The target was SMC-Scp complex subunit ScpB from a Chloroflexota bacterium.

Target sequence: MNNINNNNQIRKITEALLFVQNQPIQIKTIAKIIDTPIKNMEKIVDEISESLNDHGIKIQSGPAGIQLITIPEANEVIKTAYKLESEKPLTKATLETLAIIAYKQPVTRAEIEKVRGVSCDSHLANLRRRGLVEVTGRAEKIGRPLLFSTTQNFLSYFGLENANQLPNFANLDE

Starting binder: DRDRDRDRDRDRDERDRRLLAAARRFARLFSRMYYSPEYQEAFQAALFGGRRGGRGSDEGEERYRRMRSEFWEQLAEEMRQ

Predicted structure:
Amino acid sequence: MNNINNNNQIRKITEALLFVQNQPIQIKTIAKIIDTPIKNMEKIVDEISESLNDHGIKIQSGPAGIQLITIPEANEVIKTAYKLESEKPLTKATLETLAIIAYKQPVTRAEIEKVRGVSCDSHLANLRRRGLVEVTGRAEKIGRPLLFSTTQNFLSYFGLENANQLPNFANLDE
Amino acid sequence: DRDRDRDRDRDRDERDRRLLAAARRFARLFSRMYYSPEYQEAFQAALFGGRRGGRGSDEGEERYRRMRSEFWEQLAEEMRQ
Repeated sequence: MNNINNNNQIRKITEALLFVQNQPIQIKTIAKIIDTPIKNMEKIVDEISESLNDHGIKIQSGPAGIQLITIPEANEVIKTAYKLESEKPLTKATLETLAIIAYKQPVTRAEIEKVRGVSCDSHLANLRRRGLVEVTGRAEKIGRPLLFSTTQNFLSYFGLENANQLPNFANLDE
Repeated sequence: DRDRDRDRDRDRDERDRRLLAAARRFARLFSRMYYSPEYQEAFQAALFGGRRGGRGSDEGEERYRRMRSEFWEQLAEEMRQ
């Protein structure tokens, strides 16, 4: 015999069930678990949703059921705190620079600039700060300029096991 | 030999132009994927699955990986053109 007979206790337990779920759950399923009418569970879910106004989590509803999610405003802070993505978006210019390095590595700054036709200092600094590009040596040329290559973090960032999985420009008929 | 050297210089310049075009395709396709609501939602589901009982990330992670796979397939297709 359950002791979940008042709506305040049902609400608290419903919140706990939503918190531990790893996927959306149907309201009818929750109602069965708690042993309460579906209409009462619908009312409880609405009350929970209203109580989460101005909170950092909210209920998301869809065809598969309901689940707790974080608010969109927190996304960038969460990414930064767990070092999952950079604080700022990579610009198209920075991404172009990254792609050139990935294909031509090991490559000097001058070689990158020859391909792009513009300076790449800020893009290299950005890519190094993000851990996507690293210095892997110095070229045997006057001035011994630095050589840049992609990192293991680059491979992880793009879901690659190794650099051989990059699309190969050799299909450009050398 | 001078003619062969000039041909090699022209071939290198052409490869550099093709490389830049491919890099621009990379940048466009990645930006489109990364800033899409679908990718951001998949990334959130993959990030926070463990806090929701340890299994909430599997579906999100699969979708996240699929979107990255599709990016590479689309890039390879565009580079053939």

All structures and changes in binding described here were predicted by computation, not observed in an experiment.

The first candidate, A23→Y + F43→Q + G56→Y + R68→T, made the modelled interaction far weaker. Binder A23 had rested against target E96 and I100, and binder R68 had hydrogen-bonded to the backbone of target S156; the other two positions had no steady contacts. No reliable bound structure emerged. Crowding by Y23 was a plausible cause, though the four mutations could not be separated.

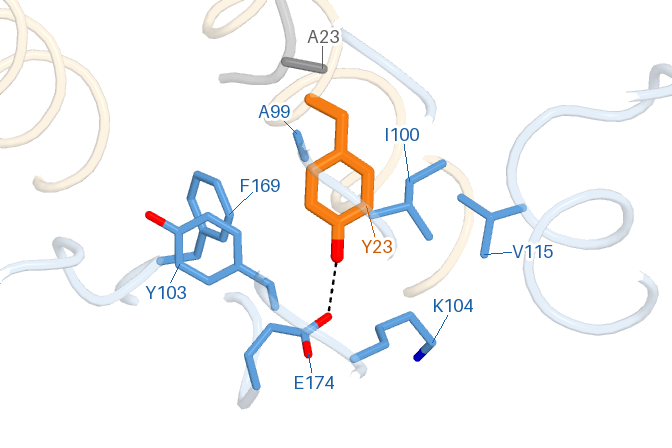
A23→Y near target I100, Y103 and F169, with the old side chain gray, the new one orange and target residues blue. Dashes in these pictures mark polar contacts in a single prediction; the text follows the consensus of the predictions, so the two can differ.

With A27→M + Q40→W, the modelled interaction also weakened sharply. Binder A27, on helix 1, had fitted against target K92 and L95, while binder Q40 had no lasting partner. The new placement was uncertain, but methionine may have needed more room than the alanine's site offered.

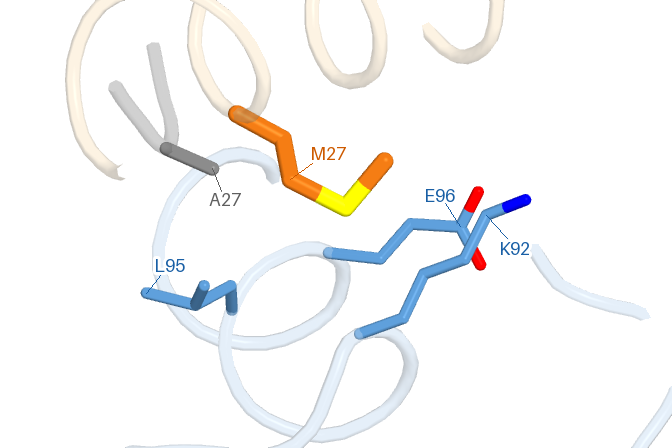
A27→M beside target K92, L95 and E96.

F43→Q + R51→L left the modelled interaction about the same. The binder shifted, and both previously unengaged positions found partners: Q43 hydrogen-bonded to target K79, and L51 lay against target Y82. Binder F48 also reached target L84. These extra contacts brought no evident benefit, so the starting design remained the incumbent, the design to beat.

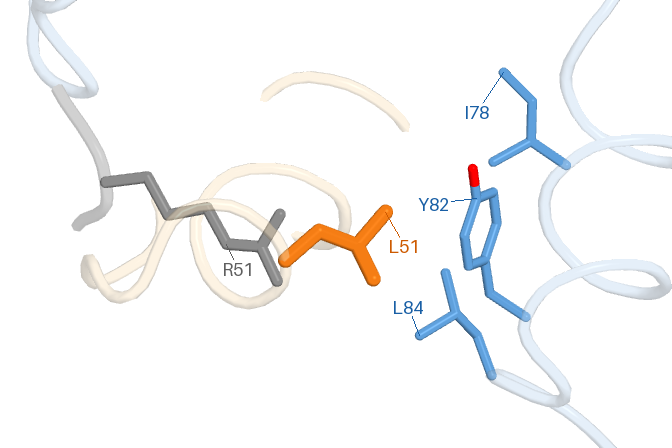
R51→L near target I78, Y82 and L84, with the old binder overlaid on the new pose.

Next came R12→S + L20→Q + A27→I + Y35→F, and a much weaker modelled interaction. Binder R12 had sat near the like-charged target K114, and binder L20 against target R116. Binder Y35 had touched target P89 and hydrogen-bonded to the L90 backbone. With no dependable pose, the cause was unclear, but bulk at 27, polarity at 20 or the missing tyrosine hydroxyl could have outweighed any relief of repulsion.

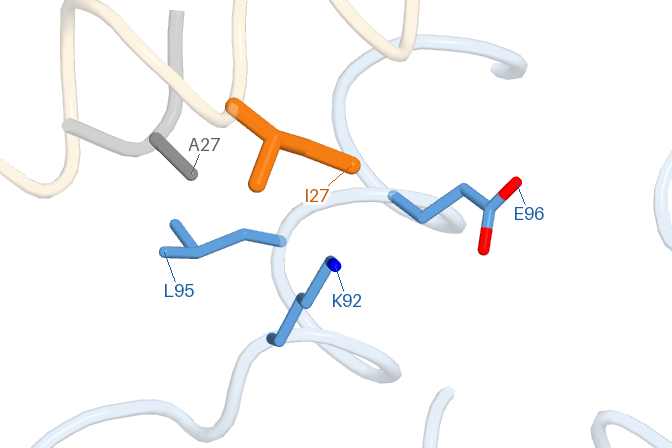
A27→I next to target K92, L95 and E96.

A23→L + Q40→Y greatly weakened the modelled interaction, and the binder could not be placed reliably. Only the alanine had been in steady contact, with target E96 and I100. Leucine kept that position hydrophobic, which suggested a problem of size.

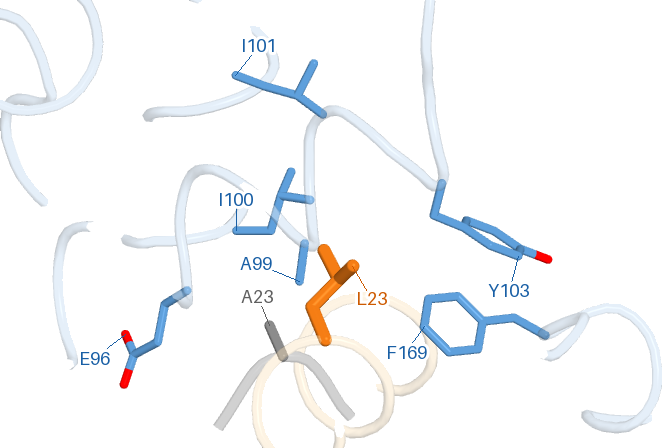
A23→L overlaid on the earlier pose, near target E96, A99 and I100.

The modelled interaction was far weaker for R24→I + F30→D too. Binder R24 had formed a salt bridge with target E96, and binder F30 had nestled against target L95, Y157 and F158. No trustworthy pose remained. Isoleucine cannot form that bridge, and aspartate would bring a charge to an oily patch, so either could have hurt.

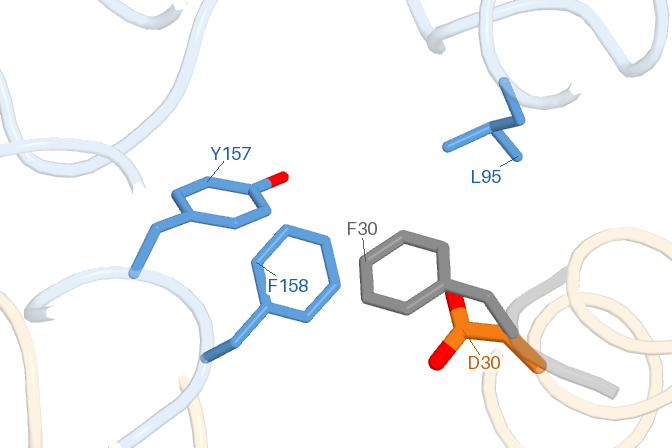
F30→D overlaid on the earlier pose, beside target L95, Y157 and F158.

Candidate A27→I + Y34→R + Y35→F + S57→K gave a much weaker modelled interaction, again without a clear binding mode. Binder Y34 had only grazed target Y157, and binder S57 had no stable contact. Suspicion fell on the repeated mutations at 27 and 35, which had faced target K92, L95 and P89, but neither was tested alone.

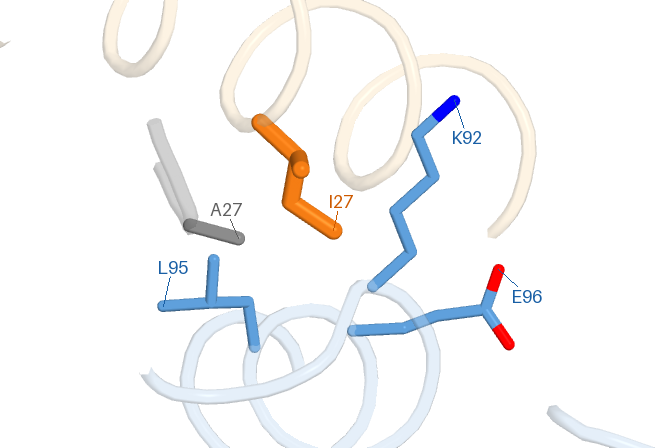
A27→I with target K92, L95 and E96.

F30→W + F43→G strengthened the modelled interaction and became the incumbent. The pose shifted, yet binder W30 met the same target residues as the phenylalanine had: L95, Y157 and F158. Binder position 43 had no steady contact before or after. The larger ring may have covered this hydrophobic patch more fully, although the glycine could have contributed by loosening helix 2.

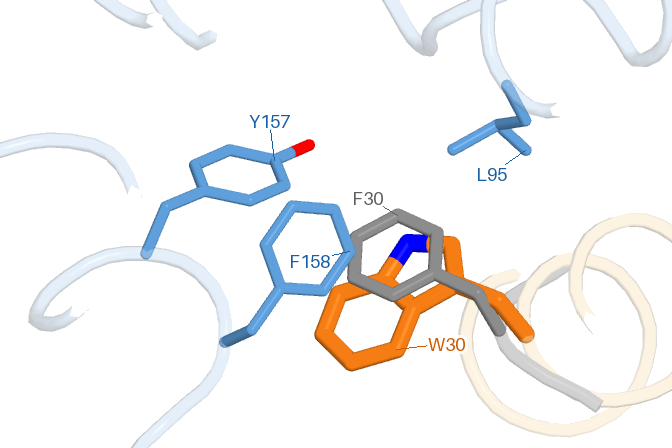
F30→W against target L95, Y157 and F158.

On that background, D1→G + L19→I + S69→A + M79→L made the modelled interaction stronger again, and all four were kept. Binder I19 retained target I100, Y103 and K104 while trading V115 for F169. Binder L79 stayed on target F169 but let go of L172; binder positions 1 and 69 remained unengaged. Elsewhere, binder R52 gained packing and a backbone hydrogen bond with target L68, while the salt bridges from binder D16 and R24 to target K114 and E96 disappeared. A better hydrophobic fit around F169 may have helped offset those losses.

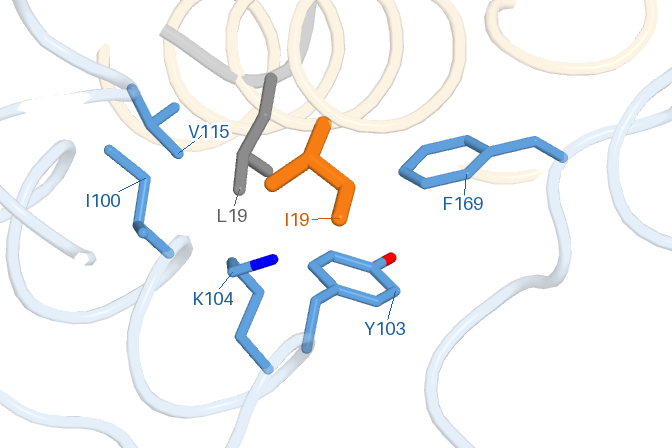
L19→I among target I100, Y103, K104, V115 and F169.

A23→N + F26→E weakened the modelled interaction drastically, leaving no credible pose. Binder F26 had lain against target L95, A99 and F158, where a glutamate would probably be costly to bury. Asparagine also put a larger, polar group at the alanine's site beside target I100.

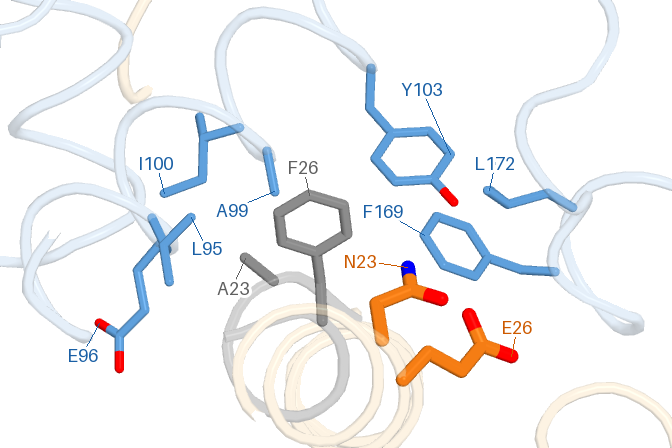
A23→N + F26→E overlaid on the earlier pose, near target L95, E96, A99 and I100.

The modelled interaction hardly moved with I19→V + R52→Y, so the incumbent stayed. The shorter binder V19 lost target Y103 but held I100, K104 and F169. Binder Y52 gave up the arginine's contacts with target F19, Q21 and L68. Binder R51 picked up target F19, and binder R68 lost its bond to target S156. The contacts of loop position 52 thus seemed dispensable or replaceable.

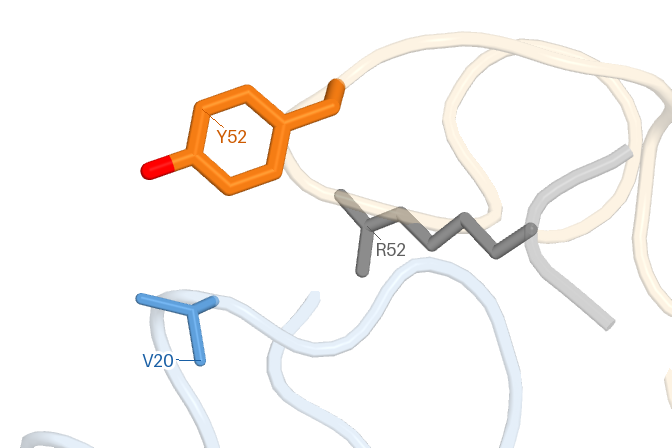
R52→Y near target V20, with the old binder overlaid on the new pose.

A23→F + L47→E produced a far weaker modelled interaction and an unreliable placement. Binder L47 had leaned on target Y82 and L84, hydrophobic partners ill suited to glutamate. Phenylalanine at 23 may also have crowded target E96 and I100, in line with the other replacements of that alanine.

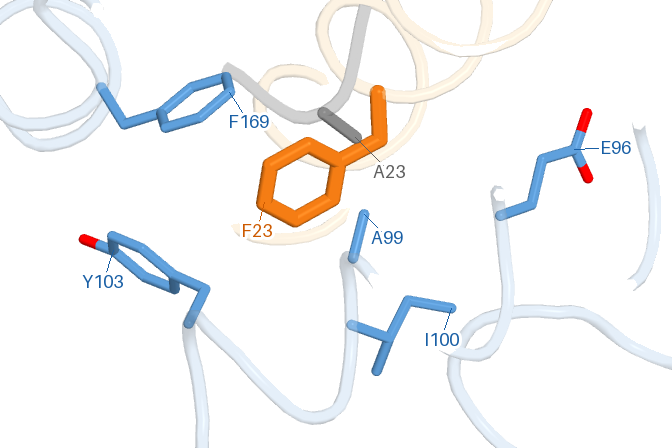
A23→F beside target E96, A99, I100 and Y103.

With R15→Y + G43→R, the modelled interaction got stronger, and this candidate became the incumbent. Binder R15 had merely brushed target L172, whereas Y15 settled against target F169. Binder R43 made glancing contact with target E85, where glycine had no partner. Binder F48 and R52 stopped packing against target I78 and L68, respectively. The new aromatic pairing was an appealing explanation, but replacing glycine could also have steadied helix 2.

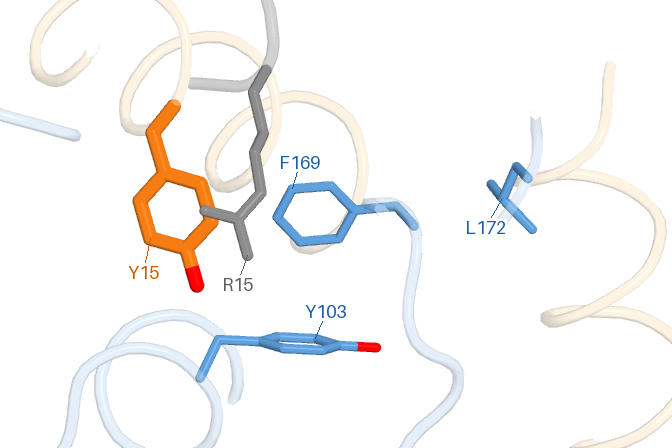
R15→Y near target Y103, F169 and L172.

F48→R + A76→G made no appreciable difference to the modelled interaction and was not kept. Neither residue at binder position 48 engaged the target steadily. Removing the methyl group at 76 reduced packing against target P167 to a light touch, apparently at little cost.

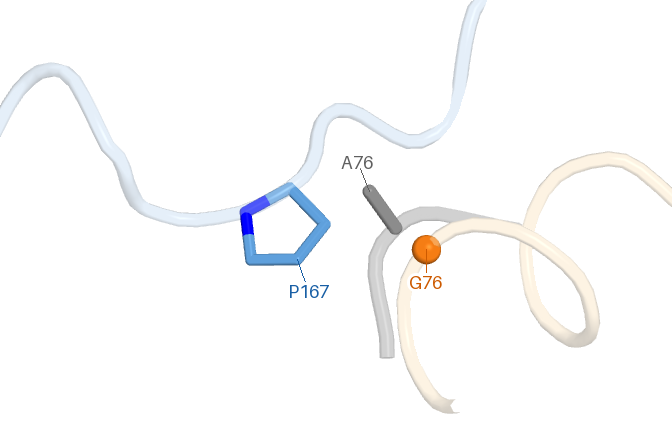
A76→G beside target P167.

W72→Q + A76→G left the modelled interaction weaker. Binder W72 had spread across target F158, L160, L166 and P167 and hydrogen-bonded to the F158 backbone. Binder Q72 kept that bond and added one to target G159, but packed only against L160, while binder G76 again just skimmed target P167. Binder F26 moved from target L95 to L166, and binder L79 from target F169 to P167. Since A76→G had been tolerated in the previous candidate, losing the tryptophan's broad surface was the likelier cause.

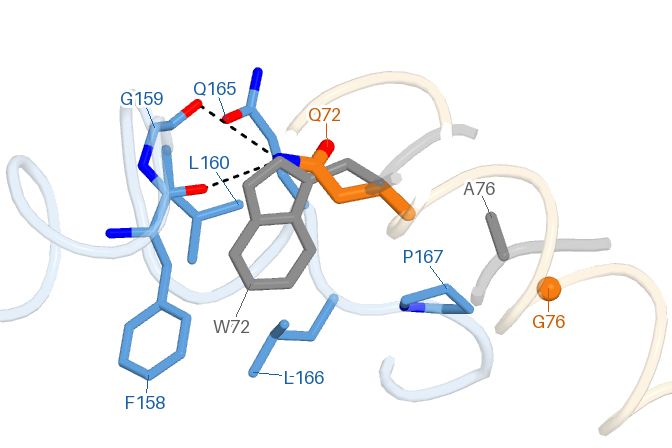
W72→Q + A76→G near target F158, G159, L160, L166 and P167.

The best design overall carried D1→G + R15→Y + L19→I + F30→W + F43→R + S69→A + M79→L, and its modelled interaction was far stronger than that of the starting binder.

Final binder: GRDRDRDRDRDRDEYDRRILAAARRFARLWSRMYYSPEYQEARQAALFGGRRGGRGSDEGEERYRRMRAEFWEQLAEELRQ

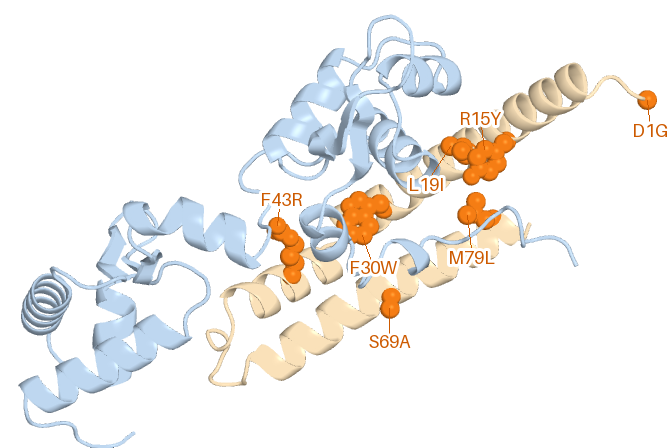
The final complex, with the target pale blue, the binder pale orange and side chains that differ from the start as orange spheres.

For this target, the predictions favored a largely hydrophobic face built from binder helices 1 and 3. Aromatics suited its main sites: binder F26 and W30 over target L95 and F158, and binder W72 across target F158, L160, L166 and P167. Target F169 was surrounded by binder Y15, I19, A22 and L79, with valine apparently tolerated at 19. Salt bridges and loop contacts looked more negotiable.

The predictions also favored keeping alanine at binder positions 23 and 27, facing target E96 and I100, and K92 and L95, respectively. Every candidate that enlarged either fared far worse, though always alongside other mutations. The other changes they argued against were acidic side chains at hydrophobic contacts such as binder 26 and 30, and trading the ring at 72 for a smaller polar group, even one that added a hydrogen bond.